# Tuning a nanobody against a DUF1292 domain-containing protein

The site on this DUF1292 domain-containing protein from Bacillales mixes hydrophobic side chains with many acidic ones, spread over strands, loops and a short helix. A binder has to cover the greasy parts without stranding charges or backbone polar groups away from water. All structures and binding changes described here came from computation rather than experiment.

Target sequence: MNETYRETSGLTEAFGPDLILEDERGHEEHYRVVTEMEIDQQHYAVLRLHGDPDEEAFLFRVVPDGDGFIVEDVEDDDEWERAAEVYRQIVCRH

Starting nanobody: QVQLVESGGGLVQAGDSLTLSCAASGRTISDYVMGWFRQHPGKEREFVASIFRDGITTYYADSVKGRFTISRDDVKNMVYLQMNSLKPEDTAVYYCAAKSTSYRDDYYYLKAYWGQGTQVTVSS

Structure prediction before any mutation:
């Protein structure tokens, strides 16, 4: 019921707000980090494809790994919905 | 690993221009998205500008748009930041960064490499 969360900025501090992610065909897509948050010790980032402001926001799990970060899809629907709800609350506050 | 060394910082007056250089060695910058960050006294490092591997696609922090221009010369292994219409608020240590992304099945691995920084001080 009551989720502990906080806004964070670890990925943005390390990489800036702009990320380049390649699709499986090697095409580079530019994402902007909109929000980072930690929910139950899990770090998430919400990214928006840079360009048209109507572009959909994308949610990723962020995991430190050595000197870098792993950025991965949230495939579990319940995990995704929890993180998305926290994001909506953050957006509502701003 | 790529090594980055910034130069060209100094003391200038408000309204002046200054060009920062970033010399890369160890690896060619052709495989990296290159960027500039800065750190104001007592604050966390903040994004200034980035330039993609195509040498054309660029992004800037709102505070520097229209005044700063990032460029790269992959043959010389150099990155530049042209800073015009400098303001006292631009006073900071400026860092060059090389950013890489690797795609692995269902995830991305992101890593950044940093220079040691060069001081820019803008007096009124």

Numbering runs sequentially along each chain and follows no antibody scheme. Substitutions were always in the nanobody, and each step was compared with the parent, the best design up to that point.

## Step 1: Y59R

Tyr59 in CDR2 lay against the target's His30 and His50. Arginine was predicted to be harmless but no improvement, so the parent stayed. It hydrogen-bonded to His30, perhaps offsetting the lost ring packing.

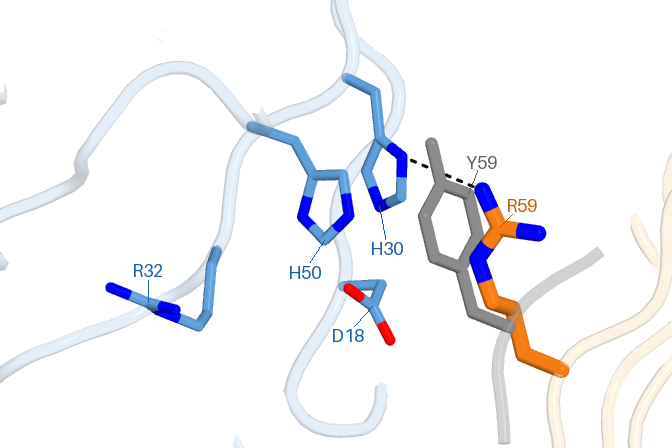
Y59R near target Asp18, His30 and His50, with the old side chain gray, the new one orange and target residues blue. Throughout, dashed lines are the polar contacts of just the one model drawn; the discussion ignores those that don't recur across predictions.

## Step 2: F52N, Y109K, A112W

Phe52 in CDR2 covered target Ile20 and His30. In CDR3, Tyr109 rested on target Asp65, Gly68 and Phe69, hydrogen-bonding to the backbone of the first two, while Ala112 touched target Phe15. The trio was predicted to diminish binding sharply and was dropped. No reliable complex emerged, and blame could not be apportioned.

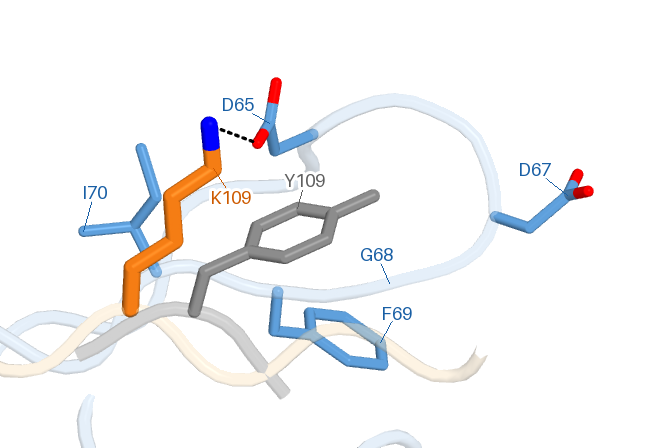
Y109K beside target Asp65, Gly68 and Phe69.

## Step 3: L110H

Leu110 in CDR3 nestled among target Phe15, Leu19 and Val71, its backbone paired with that of Phe69. The histidine variant was predicted to bind far worse, with no dependable placement. A polar ring probably suited this hydrophobic pocket poorly.

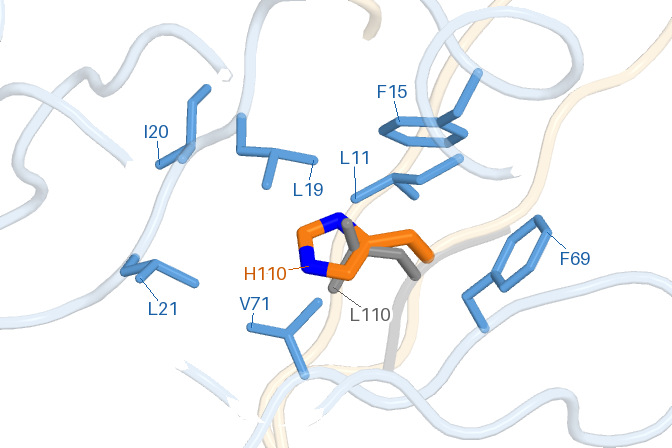
L110H among target Phe15, Leu19 and Val71.

## Step 4: D106Q, Y109R

Asp106 in CDR3 sat near the like charge of target Glu75, and Tyr109 lay along target Asp65, Gly68 and Phe69. The pair was predicted to be harmful. Gln106 made a backbone hydrogen bond with target Asp73 and Arg109 a salt bridge with Asp65, but these apparently could not repay the loss of the tyrosine's contacts.

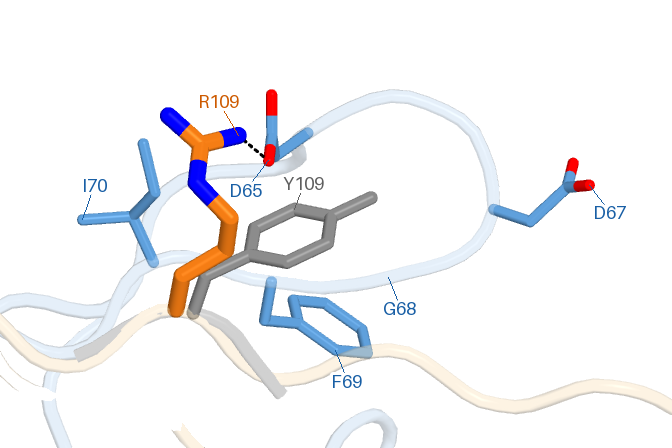
Y109R near target Asp65, Gly68 and Phe69.

## Step 5: R53S, Y108F, Y109F

Arg53 in CDR2 formed a salt bridge with target Glu28. Tyr108 in CDR3 touched target Leu21 and Glu22 and, like Tyr109, hydrogen-bonded to the target's backbone. Predicted binding diminished greatly, and the complex became uncertain. Removing a charge and both hydroxyls may have cost too much polar anchoring.

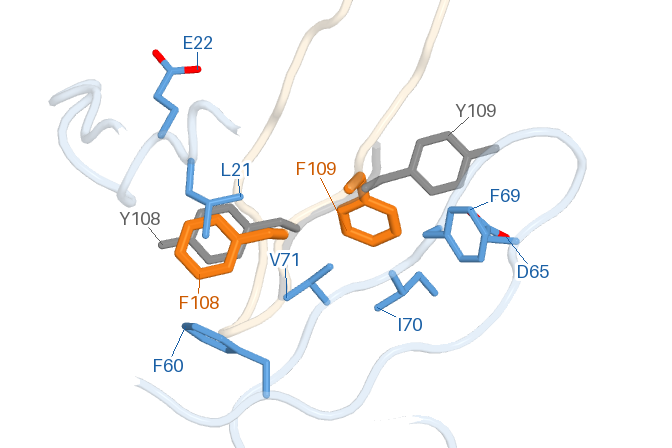
Y108F and Y109F with target Leu21, Glu22, Asp65 and Phe69.

## Step 6: T101L, Y109H

Thr101 in CDR3 hydrogen-bonded to the backbone of target Ile20, as Tyr109 did to Asp65 and Gly68. This combination was predicted to be very harmful, leaving no trustworthy structure. Leucine has no hydroxyl and histidine is shorter than tyrosine, so both attachments may have failed.

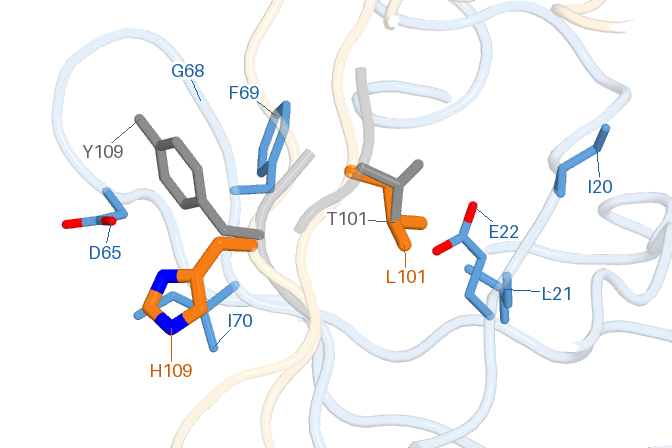
T101L and Y109H with target Ile20, Asp65 and Gly68.

## Step 7: Y108F, L110H

Tyr108 met target Leu21 and Glu22, and Leu110 filled the pocket beside target Phe15. The variant was predicted to bind much worse and could not be placed with confidence. L110H had done that alone, so little was learned about Y108F.

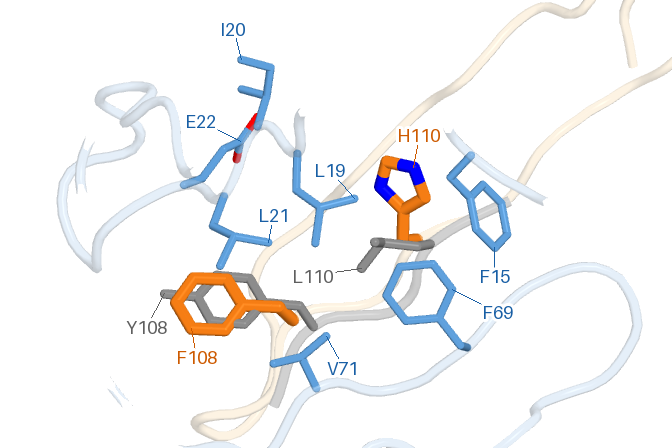
Y108F and L110H with target Phe15, Leu19, Leu21 and Glu22.

## Step 8: Y59F, Y109R, L110P

Tyr59 touched target His30 and His50, while Tyr109 and Leu110 both met target Phe69. The set was predicted to diminish binding severely and gave no credible arrangement. Proline was a plausible cause, since it lacks the backbone NH used in strand pairing, but it was not tested alone.

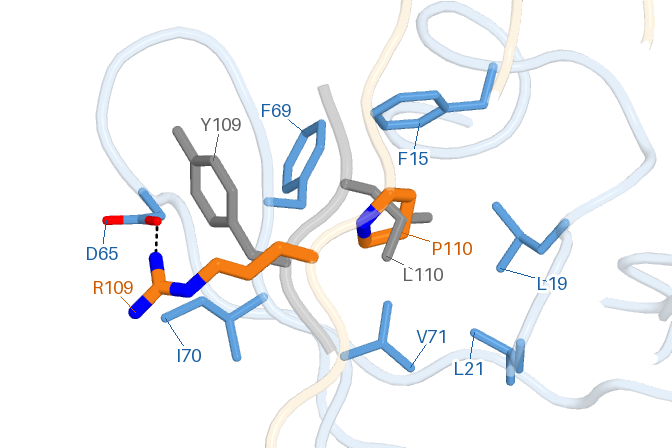
Y109R and L110P near target Asp65, Phe69 and Val71.

## Step 9: Y59N, L110Y

Tyr59 leaned on target His30 and His50, and Leu110 on target Phe15, Leu19 and Val71. The result was predicted to bind worse. Asn59 hydrogen-bonded to target Asp18. Tyr110 kept the pocket contacts and bonded to the backbone of target Ile20, while the nanobody's Thr101 lost its bond there. The larger ring may have crowded its neighbor, though Y59N could also have contributed.

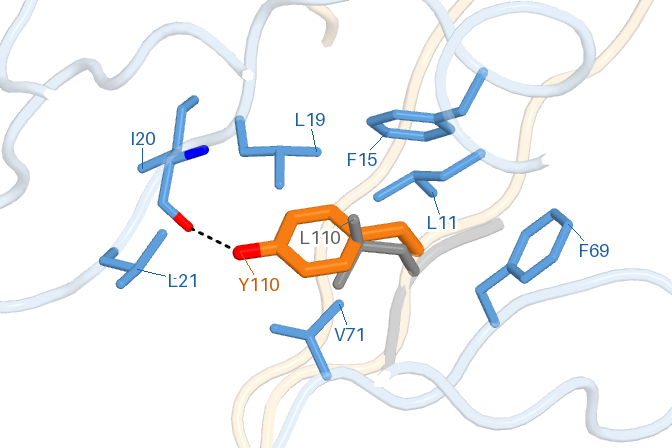
L110Y among target Phe15, Leu19, Ile20 and Val71.

## Step 10: V33M, Y109H

Val33 in CDR1 touched target Ile20, and Tyr109 spanned target Asp65, Gly68 and Phe69. These substitutions were predicted to diminish binding. Met33 still met Ile20, but His109 exchanged the tyrosine's contacts for target Ile70, making it the likelier cause.

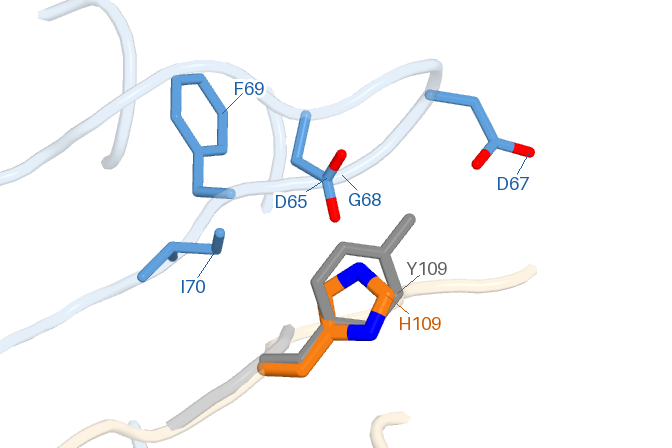
Y109H beside target Asp65, Gly68, Phe69 and Ile70.

## Step 11: Y59H, Y107H, L110N

Tyr59 contacted target His30 and His50, Tyr107 in CDR3 covered target Ile70 and Glu72, and Leu110 occupied the hydrophobic pocket. The changes were predicted to be highly harmful, and no convincing complex formed. Burying a polar amide at 110 might explain this, echoing step 3, but the other substitutions could have mattered too.

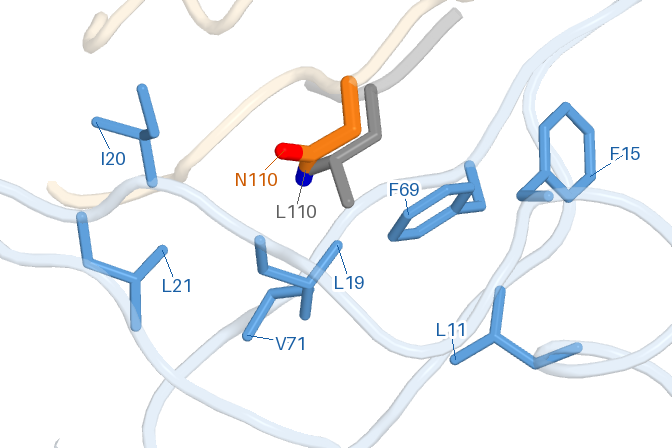
L110N among target Phe15, Leu19 and Val71.

## Step 12: Y109R

Tyr109, with its packing and its hydrogen bonds to the backbone of target Asp65 and Gly68, was now changed alone. Arginine was predicted to bind worse. It formed a salt bridge with Asp65 but lost those bonds and the packing on Gly68 and Phe69. Fit seemed to matter more here than opposite charge. Step 4 had fared similarly, so D106Q had offered no clear rescue.

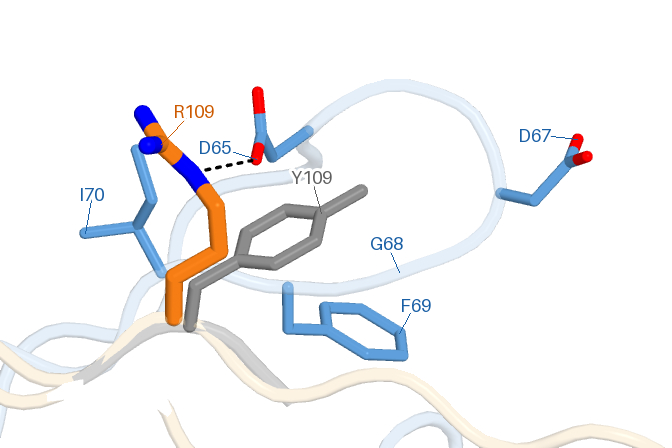
Y109R with target Asp65, Gly68 and Phe69.

## Step 13: A112F

Ala112 sat against target Phe15. Phenylalanine was predicted to diminish binding drastically, leaving the nanobody's position unresolved and the starting design still the parent. There was probably no room for a large ring, which would also fit the result with tryptophan in step 2.

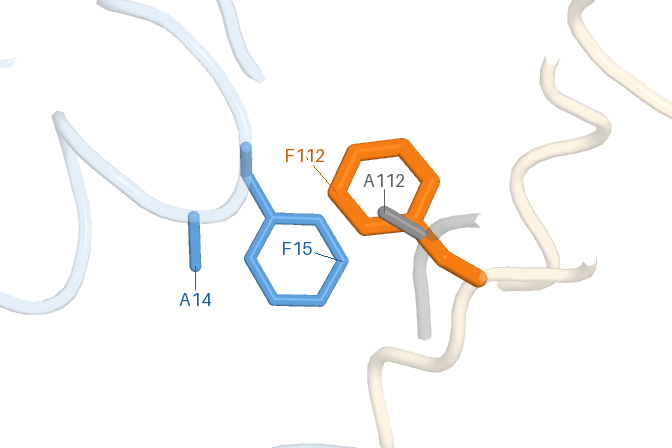
A112F next to target Ala14 and Phe15.

## Step 14: K99H

Lys99 in CDR3 lay on target Phe15 without a salt bridge. Histidine was predicted to boost binding greatly, and this design became the parent. His99 kept the Phe15 contact and hydrogen-bonded to the backbone of target Ala14. The nanobody's Phe37, Phe47 and Tyr103 gained contacts with target Ala14, Gly16 and Asp23, respectively, although Tyr108 lost its bond to Glu22. A compact, largely neutral ring likely suited the helix end better than an unpaired charge.

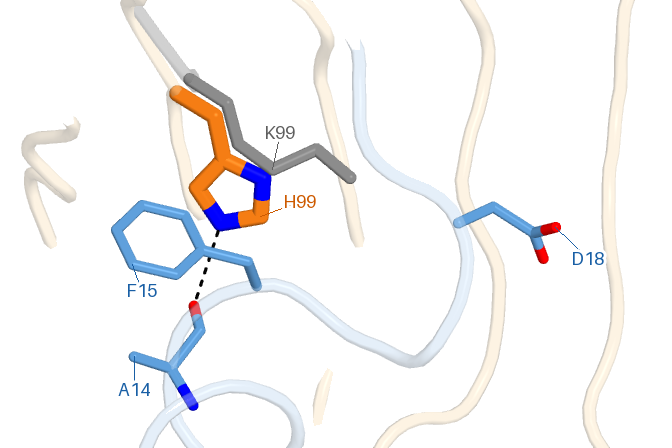
K99H beside target Ala14, Phe15 and Asp18.

## Step 15: H99V, T101S, K111L

His99 held target Ala14 and Phe15, Thr101 met target Ile20 and Leu21, and Lys111 in CDR3 formed a salt bridge with target Asp67. The variant was predicted to bind far worse and was set aside. Ser101 bonded to the backbone of target Ile20 and Glu22, but Val99 lost the Ala14 hydrogen bond and Leu111 the salt bridge. Either loss could have been responsible.

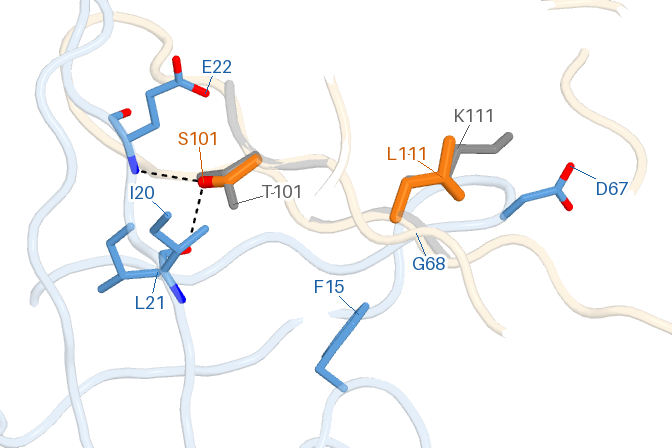
T101S and K111L with target Ile20, Glu22 and Asp67.

## Step 16: Y59R, K111P

In this parent, Tyr59 touched target Asp18 and His30, and Lys111 paired with target Asp67. Together the substitutions were predicted to be harmful. Arg59 gained a salt bridge with Asp18, but Pro111 only grazed the target, and neighboring Tyr109 lost its backbone-directed hydrogen bonds. Since Y59R had been neutral in the earlier parent, proline was the stronger suspect.

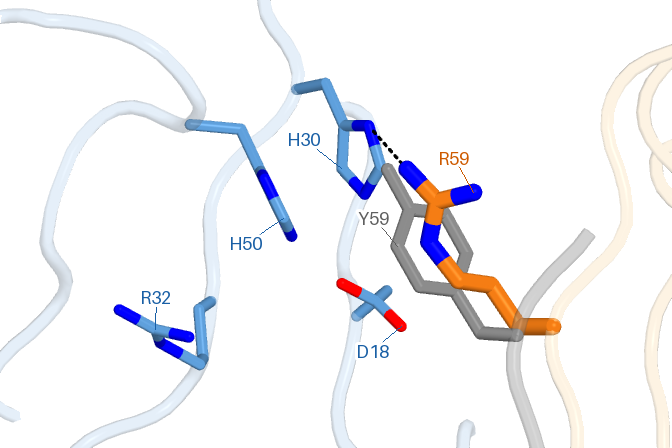
Y59R near target Asp18, His30 and His50.

## Step 17: F52A, A112P

Phe52 covered target Asp18, Ile20 and His30, and Ala112 touched target Phe15. The pair was predicted to be helpful and was carried forward. Ala52 made little contact, but the nanobody's Thr57 now reached His30, and Pro112 stayed on Phe15. Less bulk may have let CDR2 settle, or proline may have stiffened CDR3; the contacts did not decide between them.

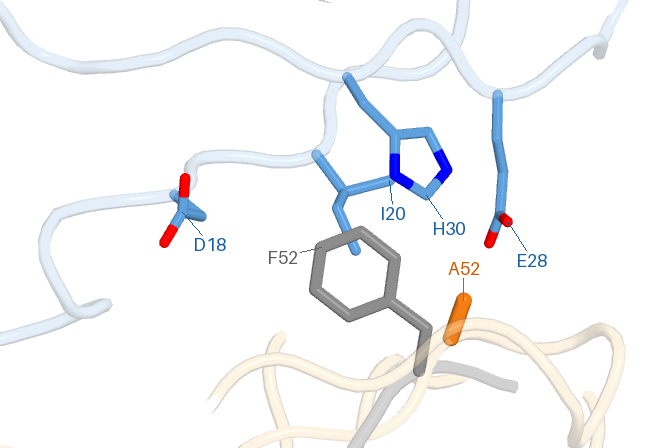
F52A near target Asp18, Ile20 and His30.

## Step 18: V33A, T101S, L110I

Val33 touched target Ile20, Thr101 met target Leu21 and the Glu22 backbone, and Leu110 sat among target Phe15, Leu19, Leu21 and Val71. This design was predicted to bind better and replaced the parent. Ala33 almost let go of Ile20, Ser101 kept the Glu22 bond, and Ile110 added packing on target Phe69 while preserving the backbone pairing. Isoleucine may have filled the pocket more snugly, but no substitution was isolated.

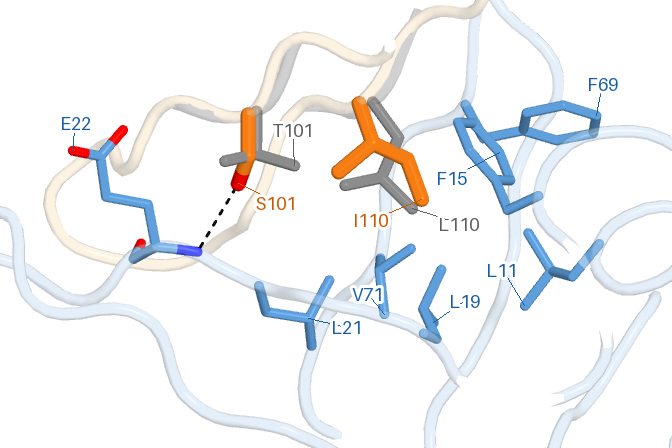
L110I and T101S with target Phe15, Leu19, Glu22, Phe69 and Val71.

## The resulting design

The best design carried V33A, F52A, K99H, T101S, L110I and A112P. It was predicted to bind far better than the start, with a confidently modelled interface.

Final nanobody: QVQLVESGGGLVQAGDSLTLSCAASGRTISDYAMGWFRQHPGKEREFVASIARDGITTYYADSVKGRFTISRDDVKNMVYLQMNSLKPEDTAVYYCAAHSSSYRDDYYYIKPYWGQGTQVTVSS

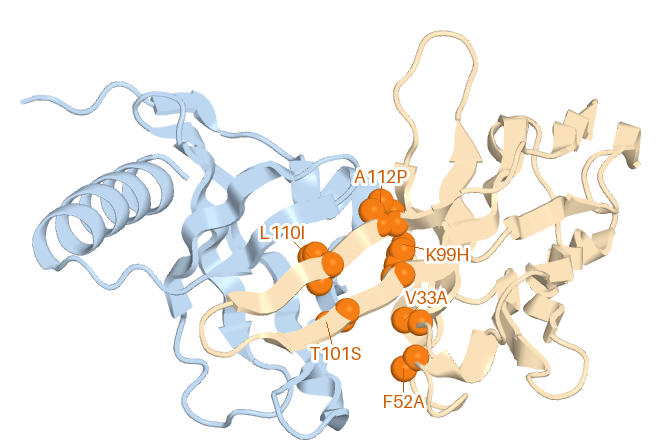
The final complex, with the target pale blue, the nanobody pale orange and the changed side chains as orange spheres.

## What this target wants

The predictions favored a CDR3 whose backbone at 108 and 110 paired with target Val71 and Phe69. Position 110 suited leucine or isoleucine, reaching into the pocket of target Phe15, Leu19, Leu21 and Val71. Tyrosine was preferred at 109, and the leading designs also kept it at 107 and 108. Beside target Ala14 and Phe15, the predictions favored histidine at 99 and a compact alanine or proline at 112.

Around this core, the best designs retained a small hydroxyl-bearing residue at 101, Arg53 near target Glu28 and Lys111 near target Asp67, though none was tested alone. Position 59 tolerated arginine, and 33 and 52 accepted alanine in combination with other changes.

The predictions argued against polar residues at 110, large rings at 112 and, less certainly, proline at 110 or 111. Despite the target's acidity, they did not favor trading a well-fitted side chain for a positive charge.